An arginine on a helix of the target, a YCII-related domain-containing protein from Rhodococcus, was the most distinctive residue of this binding site. In the starting model, the binder, a 119-residue nanobody, gathered both polar and greasy side chains around it. All structures and binding effects described here were computed, not measured.

Target sequence: MFMVVSTWGELSRKDELQAAETATIARLQREGFIVQGFQRSDGGGGFTVVVEQSLEAAQARLRELPFVQNGVLRLDLFAVTPRAQPTAG

Starting nanobody: EVQLLESGGGLVQPGGSLRLSCAASGRTSSIKALAWFRQAPGKERELVSEILSSGSTNYADSVKGRFTISRDNSKNTLYLQMNSLKPEDTAVYYCNALTLYRHVLDLYWGQGTLVTVSS

Folding the sequences together gives this model.
């Protein structure tokens, strides 16, 4: 499991690439790679939880995104482990 | 920084073969995956094949069984052996390196090498 931290990069092609980006995100969600996404309320980027067999495989899936291929987003990746949540017993 | 230089493109007849090479230089220790992409006129760039630092490989369905990706770690060189070429394989082929340094993901692209499959 990995946390992807995204920030905006070069925005000149963002509108041009938006439809392709949306379609790719939908596909990666259907494949189970993208599990959960969060947008920053300040507009500065987002956080996305992804699942893959390895860090390298997760990176390869993220490279499929047009925004990544074209520098619209800059990504930082962290391996993460979910914290156990208290349960009503 | 990573720099990529492709070579090996050319004109071949259908059914022919070509071997593409991509020499990587610079901060090559941070490379986590190498790949070949291609772009035909009027089409979007598509992934052809990739090889991860683990050695794992993936191929687009349209090239499985005909193309083989490999790398020579001692020379930091990526290869694509293309057999049984079809006119549909005509495209500019790009080398791509995916790097991770201090958790930052970066991509680097070569300038491309033209492959034309025509009778």
């Amino acid at each position: 499991m990995f946390m992807v931290v995204s920030t905006w990069g070069e925005l000149s092609r963002k509108d041009e690439l938006q439809a392709a980006e949306t379609a790719t995100i939908a596909r990666l969600q259907r494949e189970g790679f993208i599990v959960q996404g969060f947008q920053r309320s300040d507009g500065g980027g987002g956080f996305t939880v992804v699942v893959e067999q390895s860090l390298e495989a997760a990176q390869a899936r993220l490279r499929e995104l047009p925004f990544v291929q074209n520098g619209v987003l800059r990504l930082d990746l962290f391996a993460v482990t979910p914290r156990a949540q208290p349960t009503a017993g | 920084e990573v720099q990529l230089l492709e070579s090996g493109g050319g004109l071949v007849q259908p059914g022919g073969s070509l071997r593409l090479s991509c020499a990587a230089s610079g901060r090559t220790s941070s490379i986590k995956a190498l790949a070949w992409f291609r772009q035909a006129p009027g089409k979007e760039r598509e992934l052809v094949s990739e090889i991860l630092s683990s050695g794992s490989t993936n191929y687009a369905d349209s090239v499985k069984g005909r193309f083989t990706i490999s790398r020579d770690n001692s020379k930091n060189t990526l290869y694509l052996q293309m057999n049984s070429l079809k006119p549909e394989d005509t495209a500019v082929y790009y080398c791509n390196a995916l790097t991770l340094y201090r958790h930052v993901l970066d991509l680097y692209w070569g300038q491309g090498t033209l492959v034309t499959v025509s009778s």

Numbering runs sequentially along each chain, without an antibody scheme. The arginine was the target's Arg63, part of a helical surface that also carried Leu55, Glu56, Gln59 and Arg61. Nearby, the target's Leu75 to Phe78 formed a strand. Each candidate was made from, and compared with, the parent sequence, meaning the best design up to that point.

## Candidate 1: H103N

The edit H103N replaced a CDR3 histidine that packed against the target's Phe78 and made a backbone-to-backbone hydrogen bond with Leu77. The candidate ranked far worse, and no reliable model of its complex emerged. Asparagine has the same backbone, so the likelier loss was the ring resting against Phe78.

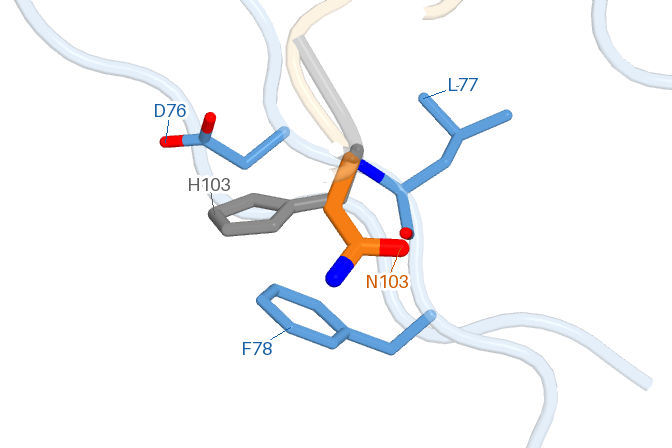
H103N near the target's Asp76, Leu77 and Phe78, with the old side chain gray, the new one orange and target residues blue. In every panel, a dashed line is a polar contact in that particular model; the text goes by what most predictions agree on, which may be fewer bonds.

## Candidate 2: L100Q

L100Q put glutamine in place of a CDR3 leucine that lay against the target's Leu55 and Gln59. This was predicted to impair binding, and the nanobody's placement became uncertain. A long, flexible polar side chain may have been a poor neighbor for Leu55.

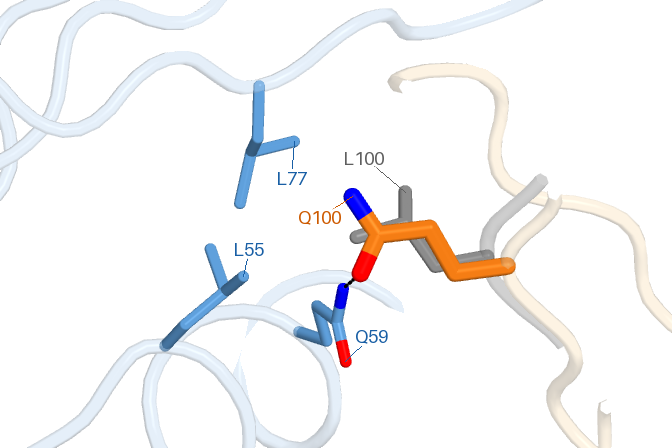
L100Q with the target's Leu55, Gln59 and Leu77.

## Candidate 3: A35T

In CDR1, A35T enlarged an alanine that only grazed the target's Arg63. The candidate ranked far worse and had no dependable binding geometry. So faint a contact does not explain this, though a branched side chain may have crowded its neighbors within the nanobody.

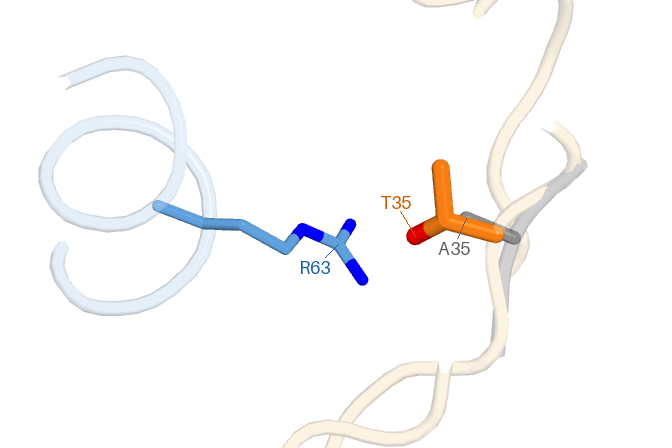
A35T, overlaid on the parent's pose, near the target's Arg63.

## Candidate 4: E50V, S53Q, L100N, L105Y

E50V and S53Q changed CDR2, where Glu50 formed salt bridges with the target's Arg61 and Arg63, and Ser53 hydrogen-bonded to its Glu56. L100N and L105Y changed CDR3, where Leu100 met the target's Leu55 and Gln59, and Leu105 packed against its Gln59, Leu62, Leu75 and Leu77 while pairing backbones with Leu75.

Together they were predicted to impair binding severely, leaving no trustworthy pose. Charge pairing and packing were disturbed at once, so no single edit could be blamed.

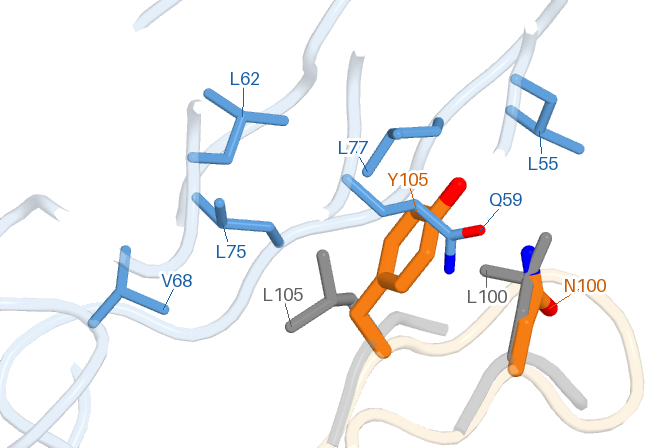
L105Y and L100N, overlaid on the parent's pose, with the target's Leu55, Gln59, Leu62, Leu75 and Leu77.

## Candidate 5: A33S

A33S added a hydroxyl to a CDR1 alanine that made only glancing contact with the target's Arg63. The candidate ranked better and became the parent sequence. Ser33 formed a hydrogen bond with Arg63. Arginine is a generous hydrogen-bond donor, and serine probably helped by offering it an acceptor with very little added bulk.

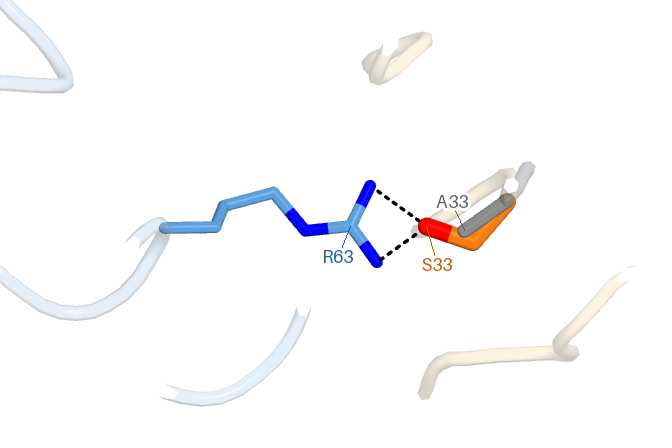
A33S beside the target's Arg63.

## Candidate 6: A35M, L100S, L105V, L107I

A35M lengthened the alanine at the fringe of the target's Arg63, while L100S, L105V and L107I replaced CDR3 leucines. Leu100 had packed against the target's Leu55 and Gln59, Leu105 against its Gln59 and Leu62, and Leu107 against its Arg63, Val68 and Gln69. Leu105 also paired backbones with the target's Leu75.

The combination ranked far worse and could not be placed with confidence. Reshaping so much of the packing surface may have spoiled the fit, but the individual effects could not be separated.

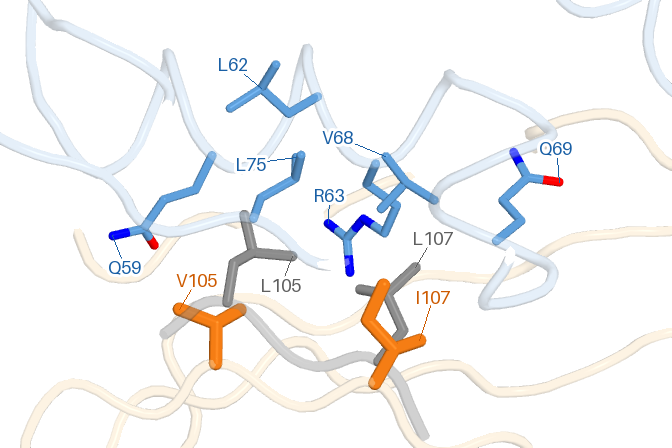
L105V and L107I, overlaid on the parent's pose, with the target's Gln59, Leu62, Arg63, Val68, Gln69 and Leu75.

## Candidate 7: H103N

H103N was tried again, now alongside Ser33. In this parent, His103 lay against the target's Phe78 and bonded to the backbone of its Leu77 through both main chain and side chain. Once more the edit was predicted to impair binding greatly, with no reliable pose. Asparagine can mimic some of histidine's hydrogen bonding, so the repeated result suggested that the ring's shape and reach mattered.

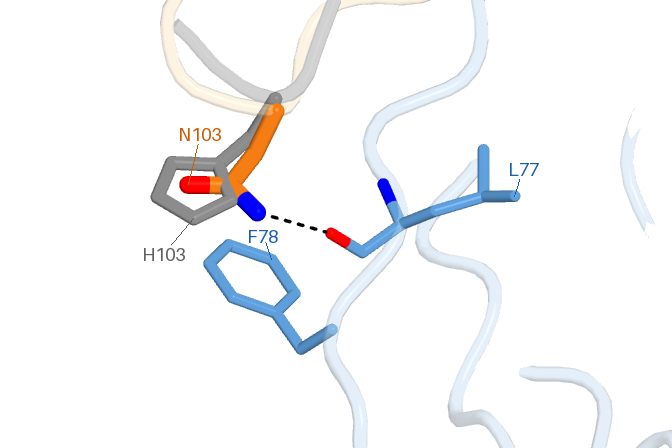
H103N next to the target's Leu77 and Phe78.

## Candidate 8: L107T

L107T shortened the CDR3 leucine that rested on the target's Arg63, Val68 and Gln69. The candidate ranked far worse. Thr107 no longer packed against Arg63 and only brushed Val68 and Gln69. Arginine and glutamine have hydrocarbon stems below their polar tips, and leucine apparently had the length to cover these along with the valine.

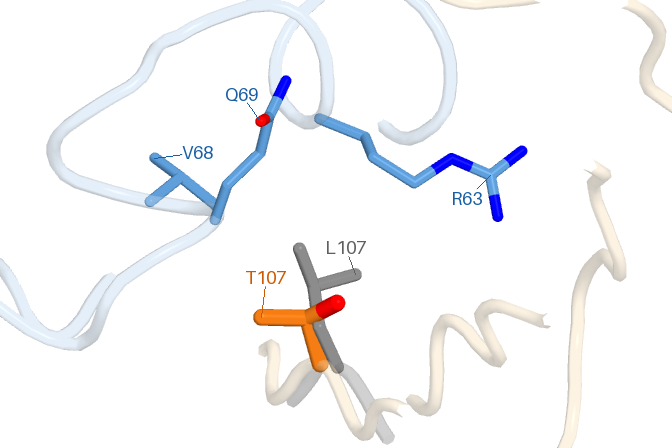
L107T with the target's Arg63, Val68 and Gln69.

## Candidate 9: L105I

L105I swapped an isomer for the leucine that packed against the target's Gln59 and Leu62 and paired backbones with its Leu75. The edit was predicted to impair binding. Ile105 kept the backbone bond and the Gln59 contact, but packed against Leu77 instead of Leu62. Size and greasiness were essentially unchanged, so branching closer to the backbone probably gave a poorer fit.

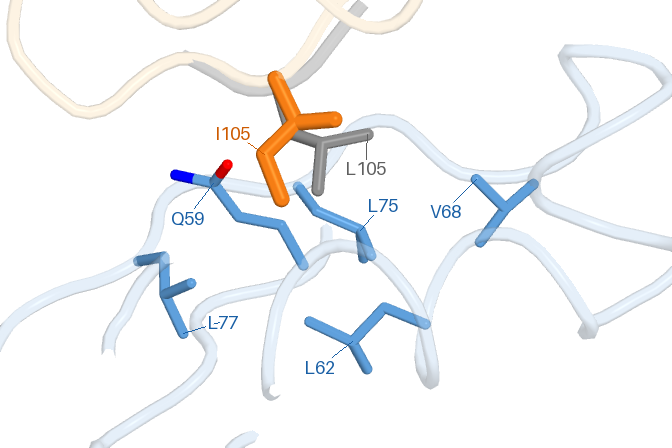
L105I among the target's Gln59, Leu62, Val68, Leu75 and Leu77.

## Candidate 10: L100T

L100T placed a small polar residue where the binder's leucine had met the target's Leu55 and Gln59. This candidate ranked better and was carried forward as the parent sequence.

Thr100 traded that packing for a hydrogen bond to Gln59. Its short side chain may have positioned a polar group better than glutamine had. Other contacts shifted too, so the bond may not have been the whole reason: the binder's Glu44 gained contact with the target's Ala20, Lys32 left the target's Gln59, and Ser54 lost hydrogen bonds to the target's Glu56.

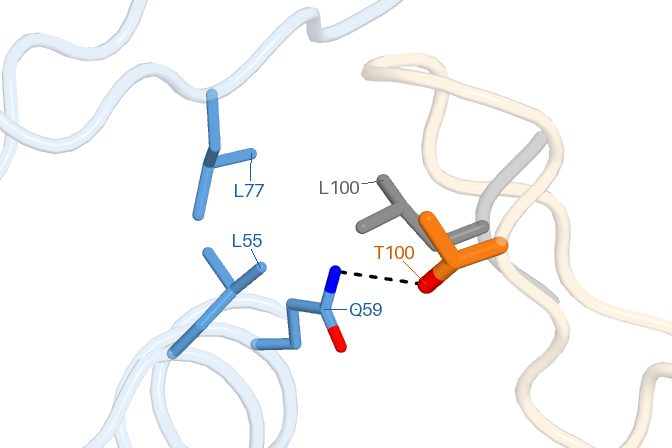
L100T near the target's Leu55, Gln59 and Leu77.

## Candidate 11: L34T, S53R, T100F, V104T

L34T changed a CDR1 leucine that skimmed the target's Arg63, and S53R a serine hydrogen-bonded to its Glu56. T100F replaced the threonine bonded to the target's Gln59, and V104T a CDR3 valine in light contact with its Leu75 and Asp76. The set was predicted to improve binding, and all four edits entered the parent sequence.

Phe100 packed across the target's Leu55, Gln59 and Leu77, spanning helix and strand, while Thr104 hydrogen-bonded to its Asp76. Thr34 stayed peripheral, and Arg53 scarcely met Glu56 despite their opposite charges. The binder's Ser54 regained its bonds to Glu56, and its Glu44 left Ala20. The new CDR3 contacts were plausible contributors, but this candidate alone could not assign credit.

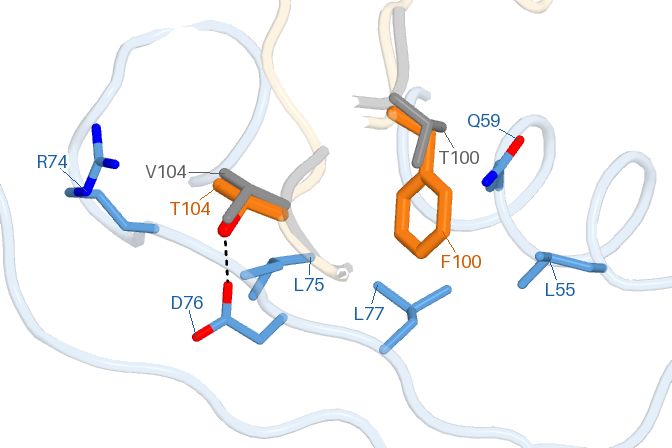
T100F and V104T with the target's Leu55, Gln59, Leu75, Asp76 and Leu77.

## Candidate 12: F100L

F100L restored the original leucine in place of the ring lying on the target's Leu55, Gln59 and Leu77. The candidate ranked far worse. Leu100 still met Leu55 and Gln59 but fell short of Leu77. This single edit showed that phenylalanine was favored over leucine in this parent, probably because its broad ring reached the strand as well as the helix.

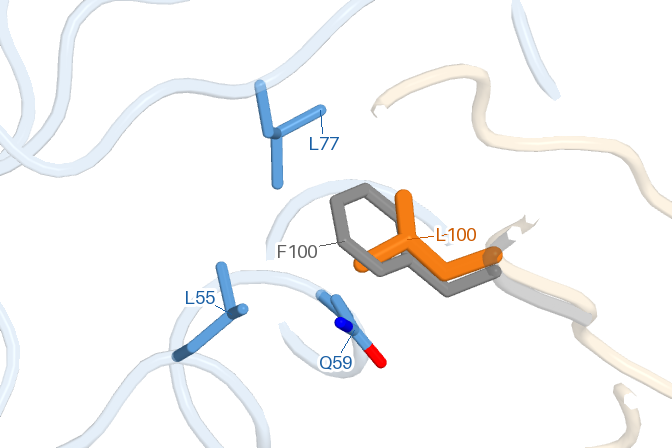
F100L against the target's Leu55, Gln59 and Leu77.

## Candidate 13: S33N, A97K, L98V, L105Y

S33N replaced the serine bonded to the target's Arg63, and A97K a CDR3 alanine at that arginine's edge. L98V shortened a leucine lying on the target's Gln59 and Arg63. L105Y enlarged the leucine that packed against the target's Gln59, Leu62 and Leu77 and paired backbones with its Leu75.

A large loss of binding was predicted, and the model settled on no convincing arrangement. Crowding and a positive charge near Arg63 were both possible causes, though neither was isolated.

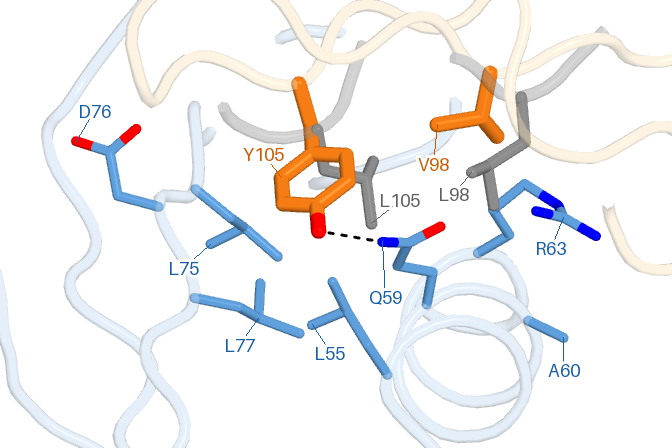
L105Y and L98V with the target's Leu55, Gln59, Arg63, Leu75 and Leu77.

## Candidate 14: E50Y

E50Y exchanged the CDR2 glutamate that formed salt bridges with the target's Arg61 and Arg63 for tyrosine. The candidate ranked worse. Tyr50 packed against the target's Ala60 instead, and the binder's Leu107 lost its packing on Gln69. A neutral ring on a small alanine seemed a poor trade for a negative charge serving both arginines.

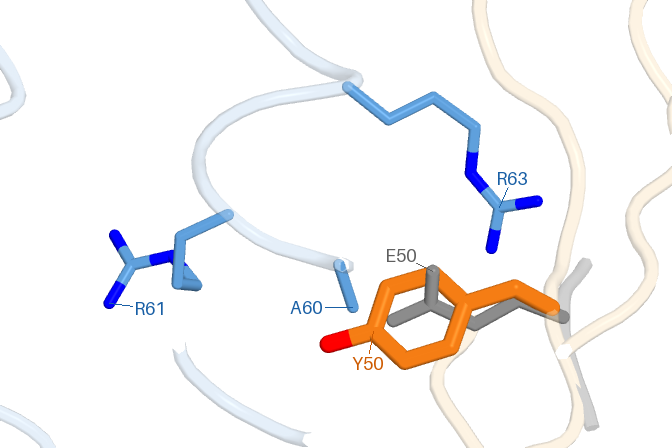
E50Y near the target's Ala60, Arg61 and Arg63.

## Candidate 15: N96E

N96E introduced a negative charge at the base of CDR3, where asparagine hydrogen-bonded to the target's Arg63. It was predicted to impair binding, even though Glu96 formed a salt bridge with Arg63. The contacts alone did not explain this. With the binder's Glu50 already on that arginine, another carboxylate may have cost more to strip of water than it returned.

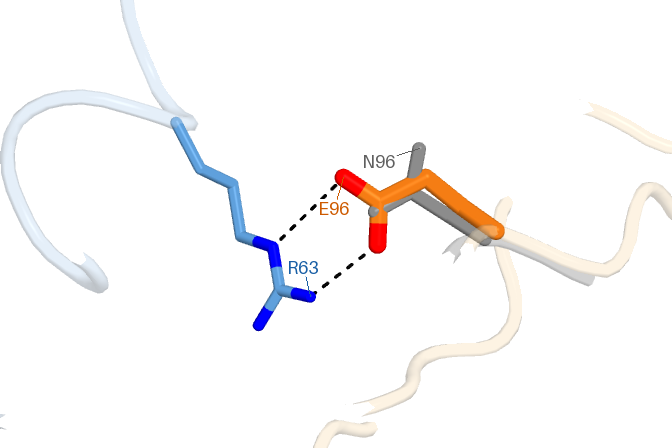
N96E beside the target's Arg63.

## Candidate 16: L105K

L105K put lysine in place of the leucine nestled against the target's Gln59, Leu62 and Leu77 and backbone-bonded to its Leu75. The candidate ranked far worse, with no credible pose. Burying a charge among leucines is usually costly, and lysine also lacked the branched shape that seemed to fit here.

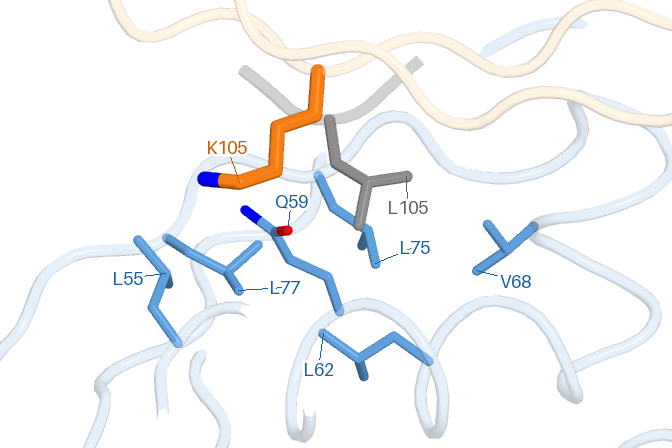
L105K, overlaid on the parent's pose, among the target's Gln59, Leu62, Leu75 and Leu77.

## Candidate 17: F100E

F100E substituted glutamate for the ring covering the target's Leu55, Gln59 and Leu77. The edit was predicted to impair binding sharply. Glu100 made only slight contact with Gln59 and packed against neither leucine. It apparently supplied neither phenylalanine's coverage nor threonine's hydrogen bond, while bringing a charge to a greasy patch.

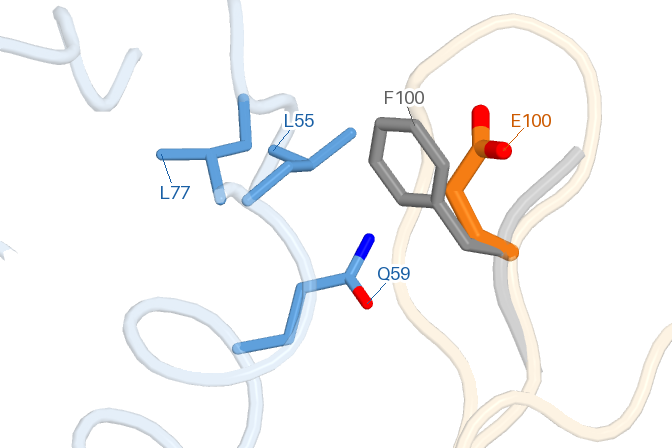
F100E with the target's Leu55, Gln59 and Leu77.

## Candidate 18: S33L

S33L replaced the CDR1 serine that hydrogen-bonded to the target's Arg63. The candidate ranked far worse, and its position on the target was left uncertain. Leucine removed the hydroxyl and added bulk. Since alanine had held a pose without a hydroxyl, crowding probably contributed.

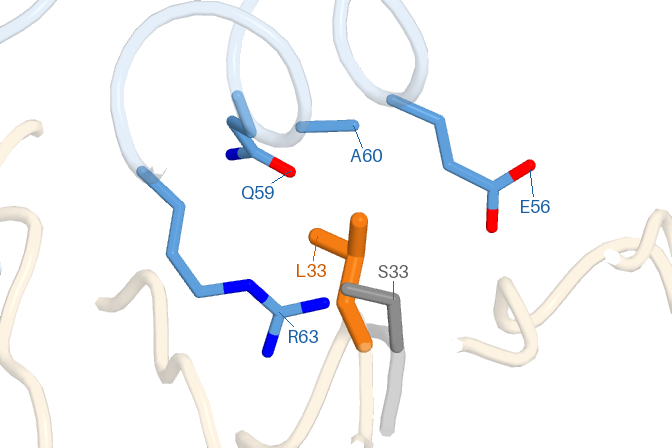
S33L near the target's Glu56, Gln59, Ala60 and Arg63.

## The resulting design

Candidate 11 was the best overall. It differed from the start by A33S, L34T, S53R, L100F and V104T, ranked far better than the starting nanobody, and had a confidently predicted interface.

Final nanobody: EVQLLESGGGLVQPGGSLRLSCAASGRTSSIKSTAWFRQAPGKERELVSEILRSGSTNYADSVKGRFTISRDNSKNTLYLQMNSLKPEDTAVYYCNALTFYRHTLDLYWGQGTLVTVSS

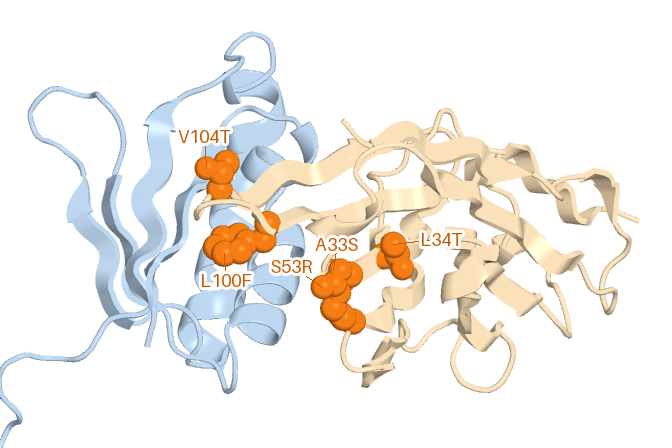
The whole final complex, with the target pale blue, the binder pale orange and the side chains that differ from the start as orange spheres.

## What this target wants

Around the target's Arg63, the predictions favored a closely fitted set of binder side chains: a small hydroxyl at 33, glutamate at 50 to engage Arg61 as well, neutral asparagine at 96, and leucine at 107 to cover Arg63, Val68 and Gln69. The binder's Phe37 and Leu98 also packed there, although neither was tested alone.

Between the target's helix and strand, they favored phenylalanine at binder position 100 and leucine at 105. Threonine had also outranked leucine at 100, so greasiness alone was not the rule. Along the strand, the binder's His103 and Leu105 paired with the target's backbone, and the histidine ring met Phe78. The modelled hydrogen bonds from the binder's Thr104 to Asp76, Ser54 to Glu56 and Trp109 to Gln69 rounded out the interface, with their separate value unknown.

The predictions argued against bulk at binder positions 33 and 35, an extra acid at 96, charge at 100 or 105, and giving up the acid at 50, the ring at 103 or the reach of leucine at 107. Even isoleucine at 105 ranked worse, suggesting that this target asked for the matching shape as much as the matching chemistry.